Engineer: The target is a bacterial DUF6883 domain-containing protein, and the site spans helices, strands and a loop. The binder is a nanobody.

The target sequence is: MILPRSAEAVIDLTKLCDYCLNSEHPRGKHKARVFESSIGMTADHAEELSALILDGIRLGECYAGVEDMYGIRYFVDFTLHFREAAAEIRTAWIVRKSEGFPRLTTCYLK

The starting nanobody is: QVQLVESGGGLVQSGDSLRLSCTASGRTSSIDVMGWYRQAPGKRRELVADITIGGGIDYADSVKGRFTISRDNTKDTVYLQMNSLKPEDTAVYYCNAFTFETEIDYWGKGTQVTVSS

Predicted starting complex, target first:
């Protein structure tokens, strides 16, 4: 299926540059290490990663995760292309009952 | 929920070797990072080594060349081979597991390693 309201998806850039791509973050460093070693992507590329994610989720395979009192969680996987490299990326989203649009919670290379 | 069970600790003399192992149970999905931390009396817990499911390894500078981390992904088991042990390696060694999906750290109860001079 396709991520519900994928055209309205929101990404907080600090989630990317301060966490997912941040090699100094206590928990995010493991995700950042894989981004760098696999496709050469670092925190300096956070805006580019955001654009690539927003584009890729329009057609990527979506499947639902847990529903709770705050909303429904989804995963969208797709092939991420950066420079001469490609890798499978998983993006995780929440659609909060109060908002109705997808908000990125995390991402990482598979 | 993930449960971690460590084994292999003990009392040894300076220059001896020990091999720690830690097995994760209670999960059906892959554990993305497994590793070892240690805490000596009066000190904060510090990273010793970690290893990703893809084989990426990181060591603390104090153990490089003496310790070797490895994992068996089919058994969700991580090992720490500790060679040339020194009294300053004396600590409780904790197994750690981390999954990217949940972003939760799981910890073992720890195993004591004591290195006498």
């Amino acid at each position: 299926m396709i991520l519900p309201r994928s055209a309205e998806a929101v990404i907080d850039l600090t989630k990317l540059c301060d966490y997912c791509l941040n090699s100094e973050h206590p928990r995010g460093k493991h995700k950042a290490r894989v981004f760098e070693s696999s496709i050469g992507m670092t925190a300096d590329h956070a805006e580019e990663l955001s654009a690539l994610i927003l584009d890729g989720i329009r057609l990527g395979e979506c499947y639902a995760g847990v529903e709770d009192m705050y909303g429904i969680r989804y995963f969208v996987d797709f092939t991420l292309h950066f420079r001469e490299a490609a890798a499978e990326i998983r993006t995780a989203w929440i659609v909060r009952k109060s908002e109705g649009f997808p908000r990125l919670t995390t991402c990482y290379l598979k | 929920q993930v449960q971690l069970v460590e084994s292999g600790g003990g009392l040894v003399q300076s220059g001896d070797s020990l091999r720690l192992s830690c097995t994760a149970s209670g999960r059906t999905s892959s554990i993305d990072v497994m590793g070892w931390y240690r805490q000596a009396p009066g000190k904060r817990r510090e990273l010793v080594a970690d290893i990703t499911i893809g084989g990426g390894i990181d060591y603390a500078d104090s153990v490089k060349g003496r310790f070797t981390i490895s994992r068996d992904n089919t058994k969700d088991t991580v090992y720490l081979q500790m060679n040339s042990l020194k009294p300053e390696d004396t600590a409780v060694y904790y197994c750690n597991a981390f999954t990217f999906e949940t972003e939760i750290d799981y910890w073992g109860k720890g195993t004591q390693v004591t290195v006498s001079s």

Which residues make up the site?

Analyst: The target's helices supply Tyr19, Lys29, His30, Lys31, Arg33 and Val34, its strands Phe75, Arg90, Thr106, Tyr108 and Leu109, and a loop Arg27. Numbering is sequential along each chain, with no antibody scheme. Every structure and binding outcome here is a computational prediction, not a measurement.

Engineer: What does the first trial, F100W in CDR3, do?

Analyst: The starting design has no reliable pose, so binder Phe100 has no contacts to assign. The substitution is expected to enhance affinity greatly and is kept. Trp100 lies against target His30, Lys31 and Tyr108, where its larger ring probably covers enough surface to anchor the loop.

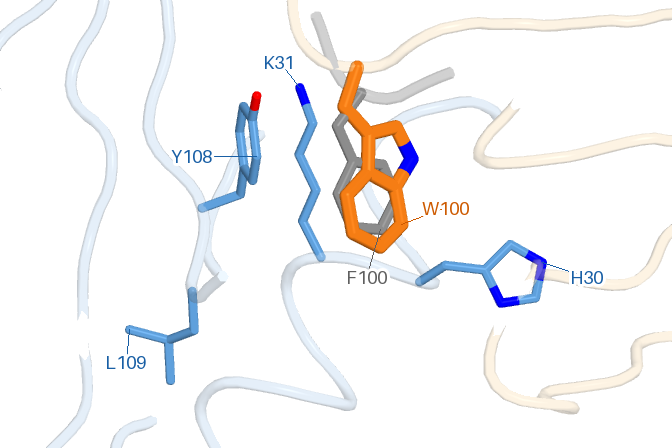
F100W beside target His30, Lys31, Tyr108 and Leu109, with the old side chain gray, the new one orange and target residues blue. Only one of the repeated predictions is pictured each time, with dashes for its possible hydrogen bonds; some don't hold up in repeat predictions, and the text doesn't count them.

Engineer: How about D50Q+N96Q?

Analyst: In CDR2, Asp50 forms a salt bridge with target Lys29 and both touches and hydrogen-bonds to His30. In CDR3, Asn96 hydrogen-bonds to target Arg27. The pair comes out far behind the best design so far in the prediction and is dropped. No dependable pose remains, perhaps because those polar links are disrupted, though either substitution could be responsible.

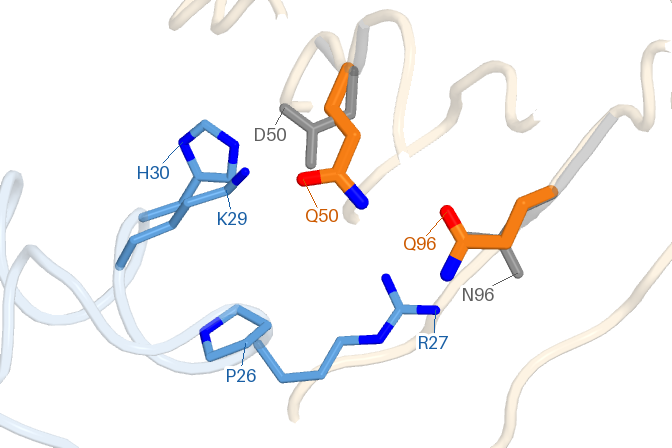
D50Q+N96Q laid onto the earlier pose, near target Arg27, Lys29 and His30.

Engineer: And T99V, in CDR3?

Analyst: Thr99 makes no consistent contact with the target. The variant is expected to be a much stronger binder and becomes the best design so far. Val99 makes none either, so contacts do not explain the gain. An effect on the loop's shape beside Trp100 is one possibility.

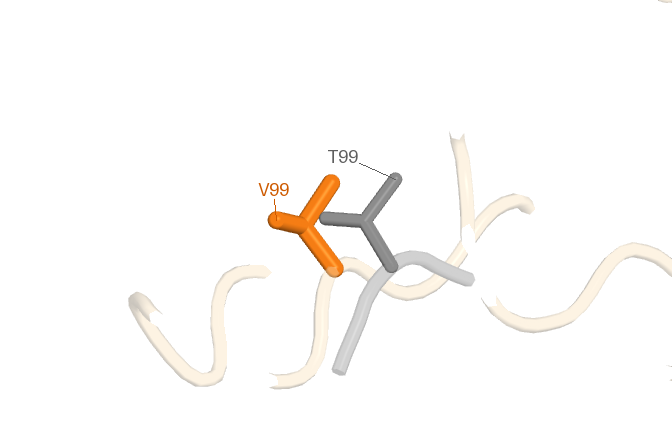
T99V, with no target residue close enough to be drawn.

Engineer: What happens with G54D in CDR2?

Analyst: Gly54 has no lasting target contact. This substitution is predicted to be very harmful and is set aside. The nanobody can no longer be placed reliably, so contacts offer no explanation. An added negative charge may sit poorly among the present binder residues.

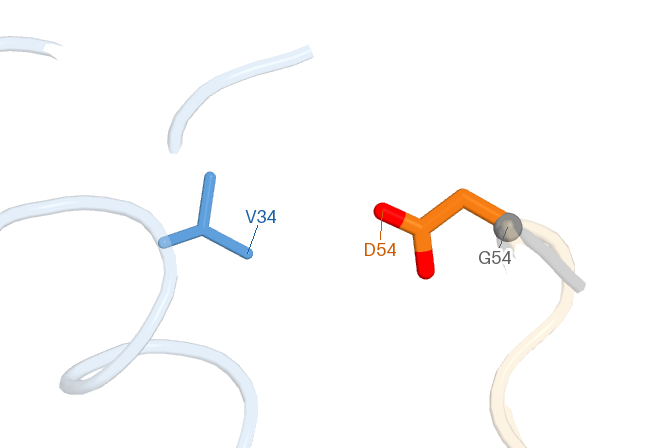
G54D overlaid on the earlier pose, near target Val34.

Engineer: What about E101Y?

Analyst: Glu101 in CDR3 rests against target Phe75 and forms a salt bridge with Arg90. Predicted affinity is essentially unchanged, and glutamate stays. Tyr101 contacts target Phe75 and Tyr108, so aromatic packing may make up for the lost charge pair.

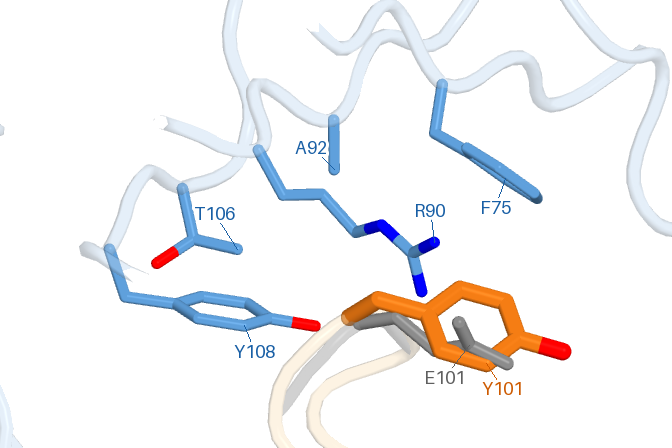
E101Y among target Phe75, Arg90, Thr106 and Tyr108.

Engineer: How does D50N fare?

Analyst: Binder Asp50 holds target Lys29 by a salt bridge and His30 by a hydrogen bond. The substitution is expected to reduce affinity sharply and is discarded. No trustworthy pose emerges. Asparagine is nearly the same size but neutral, which suggests that the negative charge facing Lys29 is what matters.

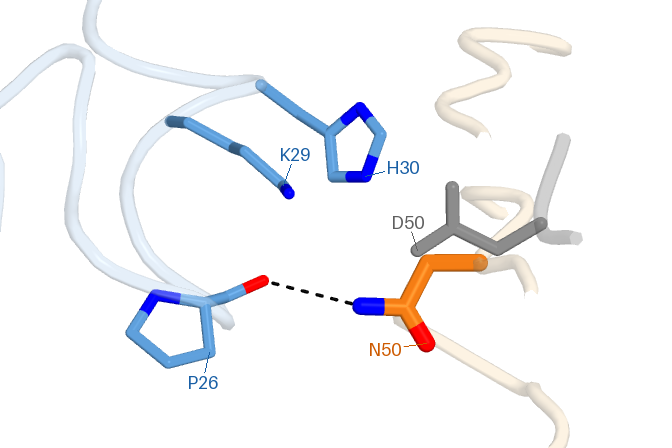
D50N beside target Pro26, Lys29 and His30.

Engineer: What comes of G56Y+F98W+D105A?

Analyst: Gly56 in CDR2 grazes target His30. In CDR3, Phe98 lies against target Arg27, with which Asp105 forms a salt bridge. The combination comes out far behind in the prediction and is not kept. Its pose is uncertain. Disturbing both of these partners of Arg27 could be costly, but so could the bulk added at position 56.

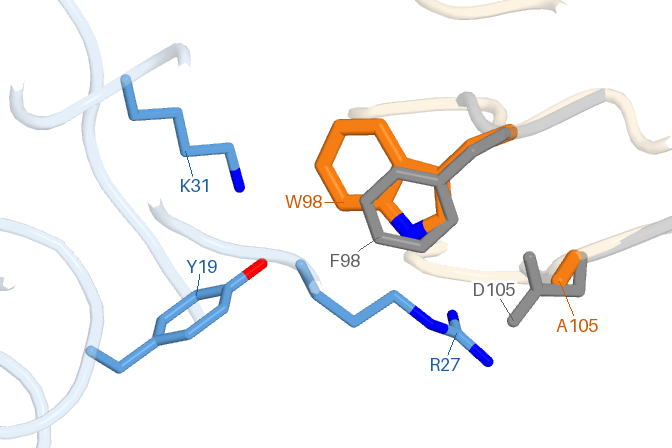
F98W and D105A laid onto the earlier pose, near target Tyr19, Arg27 and Lys31.

Engineer: And D58Y+T102L?

Analyst: Asp58 in CDR2 touches target Lys29 and forms salt bridges with it and Arg33, while Thr102 in CDR3 has no regular partner. This variant is expected to be a much weaker binder and is dropped. Tyr58 still touches Lys29 but makes neither bridge, and Leu102 only brushes target Val66 and Arg73. The lost charge is a plausible cause, although it is not isolated.

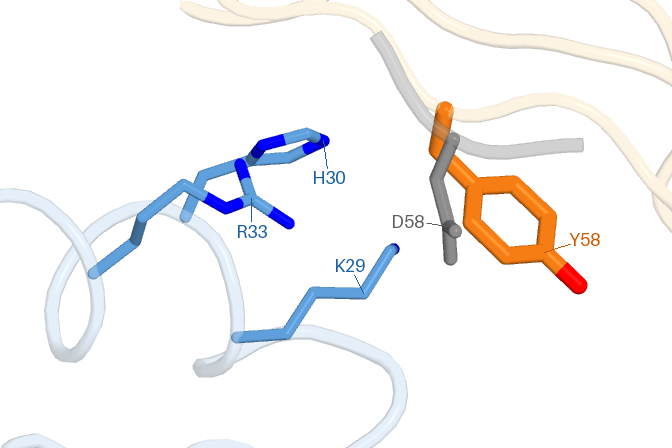
D58Y beside target Lys29, His30 and Arg33.

Engineer: What does D58N+W100F do?

Analyst: Binder Asp58 pairs with target Lys29 and Arg33, and binder Trp100 covers target His30, Lys31 and Tyr108. Together the substitutions are predicted to be very harmful, and neither is kept. The pose becomes unreliable, as it is with Phe100 in the starting design. That reversal may be enough, so the cost of Asn58 is unclear.

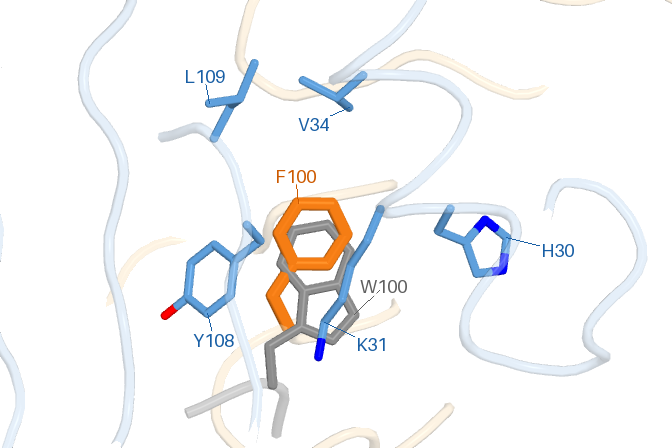
W100F near target His30, Lys31, Val34 and Tyr108.

Engineer: How about I57V in CDR2?

Analyst: Ile57 just skims target His30. The substitution is predicted to be harmless but no real improvement, so isoleucine stays. Val57 lightly touches target His30 and Arg33. One methyl group probably matters little at the edge of the interface.

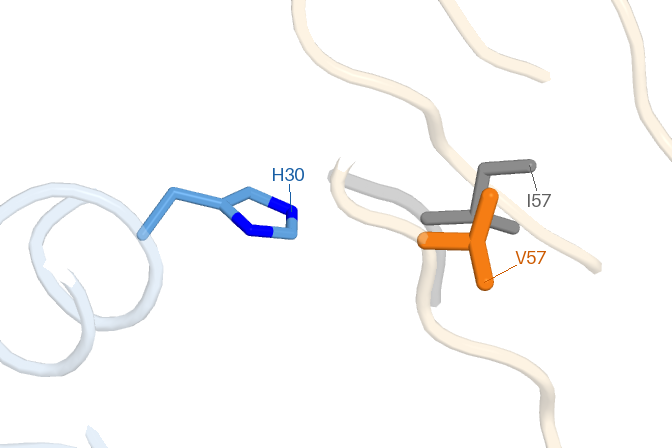
I57V beside target His30.

Engineer: What happens with D32N+G54D?

Analyst: Neither Asp32 in CDR1 nor Gly54 in CDR2 contacts the target consistently. The pair comes out ahead in the prediction and gives the best design so far. Asn32 still has no steady partner, but Asp54 forms a salt bridge with target Arg33. That arginine gains a hydrogen bond from binder Thr52 and loses its bridge to binder Asp58.

Since G54D alone is predicted to be very harmful in the same background, its effect depends on position 32. Perhaps neutralizing Asp32 avoids repulsion between acids on neighboring loops. What D32N would do alone is unknown.

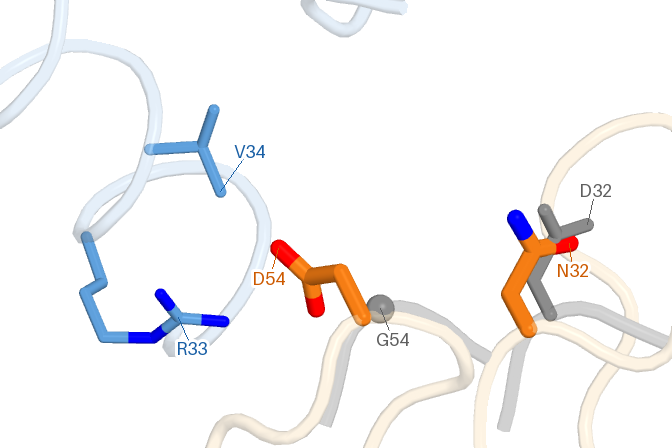
D32N+G54D with target Arg33 and Val34.

Engineer: And G56Y+W100Q?

Analyst: Binder Gly56 now brushes target His30 and Arg33, while binder Trp100 lies against target His30, Lys31 and Tyr108. The pair is expected to reduce affinity greatly and is discarded. Tyr56 presses against His30 and Arg33, and Gln100 keeps Lys31 and Tyr108 but loses His30. Binder Thr52 and Asp54 also lose their bonds to Arg33. Both the missing tryptophan ring and crowding by tyrosine may contribute.

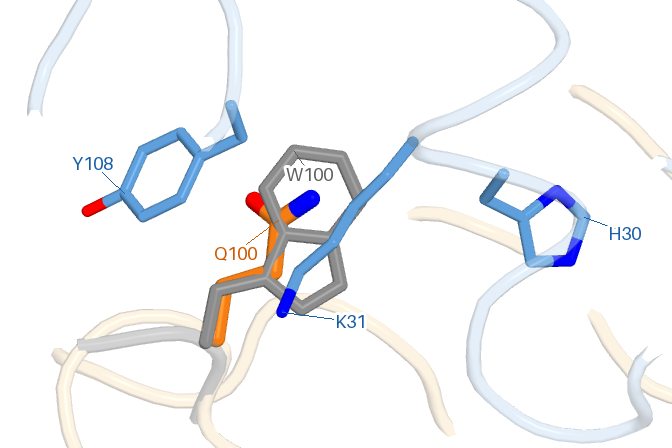
W100Q beside target His30, Lys31 and Tyr108.

Engineer: How does F98D fare?

Analyst: Binder Phe98 rests against target Arg27. The variant is expected to be a far weaker binder, so phenylalanine stays. Asp98 hardly reaches Arg27, and binder Thr52 loses its hydrogen bond to target Arg33. An arginine's flat charged group can stack on an aromatic ring, and a short acid apparently cannot replace that surface despite its opposite charge.

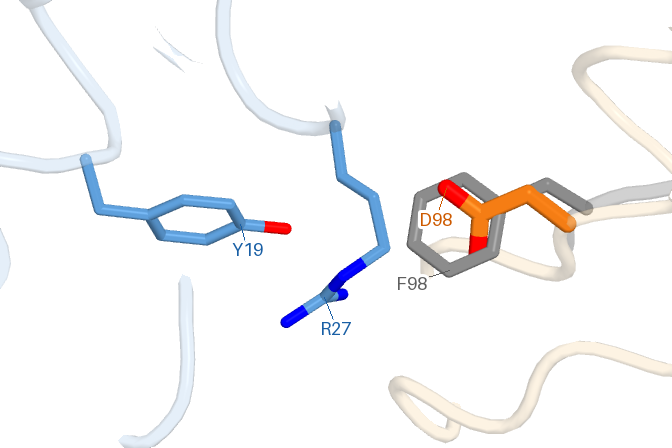
F98D near target Tyr19 and Arg27.

Engineer: What about T52H+D58E+D105Q?

Analyst: Binder Thr52 touches target His30 and hydrogen-bonds to Arg33. Binder Asp58 and Asp105 form salt bridges with target Lys29 and Arg27, respectively. The combination is predicted to be helpful and is carried forward.

His52 lies against His30 without the Arg33 bond, and Glu58 keeps both packing and salt bridge with Lys29. Gln105 rests on Arg27, which now forms a salt bridge with binder Glu103. That handover may let position 105 give up its charge, but no single substitution can be credited with the gain.

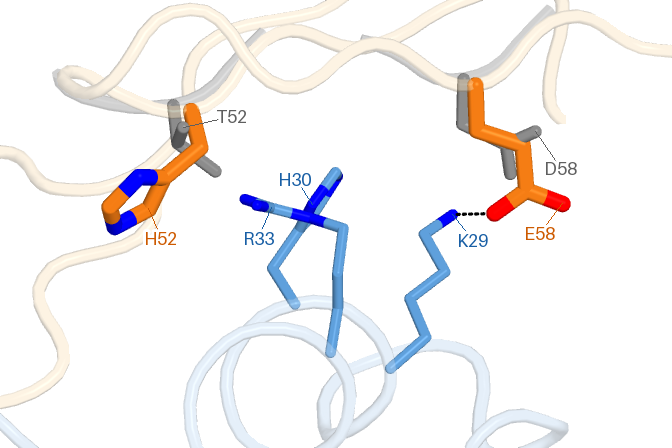
T52H and D58E beside target Lys29, His30 and Arg33.

Engineer: What does H52Q+G56D+E101Q do?

Analyst: Binder His52 contacts target His30, and binder Gly56 skims His30 and Arg33. Binder Glu101 touches target Phe75 and pairs with Arg90. This trial comes out far behind in the prediction and is dropped. With no credible pose, contacts cannot identify the cause. E101Y gives up the Arg90 bridge at little predicted cost, but glutamine lacks a ring that might compensate.

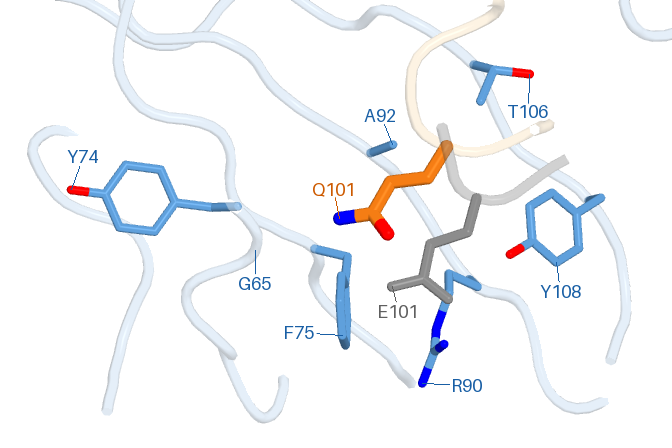
E101Q among target Phe75, Arg90, Thr106 and Tyr108.

Engineer: And D50W+F98L?

Analyst: Binder Asp50 bonds to target Lys29 and His30, and binder Phe98 lies against target Arg27. The substitutions are expected to reduce affinity severely and are not kept. The model finds no convincing placement. Both positions are sensitive to single substitutions, so losing the acid and losing the ring may each contribute.

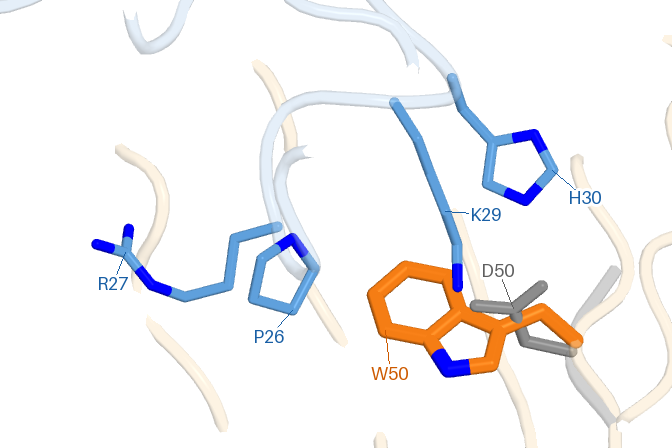
D50W overlaid on the earlier pose, near target Arg27, Lys29 and His30.

Engineer: Which design is best overall?

Analyst: It carries D32N+T52H+G54D+D58E+T99V+F100W+D105Q. Its interface is predicted with confidence, and it is expected to be a far stronger binder than the starting nanobody.

Its sequence is: QVQLVESGGGLVQSGDSLRLSCTASGRTSSINVMGWYRQAPGKRRELVADIHIDGGIEYADSVKGRFTISRDNTKDTVYLQMNSLKPEDTAVYYCNAFVWETEIQYWGKGTQVTVSS

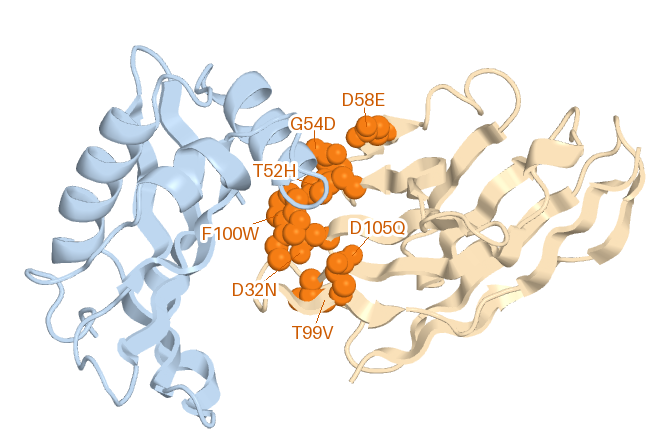
The whole final complex, with the target pale blue, the binder pale orange and side chains that differ from the start as orange spheres.

Engineer: What does this target want from a binder?

Analyst: The predictions favor well-placed acids facing its positive charges. In CDR2, Asp50 and Glu58 pair with target Lys29, and Asp54 with target Arg33, though Asp54 is favored only alongside binder Asn32. In CDR3, Glu103 bridges target Arg27 and Lys31 and hydrogen-bonds to Tyr19 and Thr106. Binder Glu101 meets target Phe75 and Arg90, and tyrosine serves about equally there.

They also favor aromatic packing: binder Trp100 against target His30, Lys31 and Tyr108, and binder Phe98 against target Arg27, which binder Gln105 also touches. Binder Val33 and His52 add packing on target His30, and valine is preferred over threonine at binder position 99 despite lacking steady contact.

The predictions argue against neutralizing Asp50, shrinking Trp100 or exchanging the Phe98 ring for an acid. Replacing Gly56 or removing the acid at position 58 also looks risky, although that evidence comes only from combined substitutions.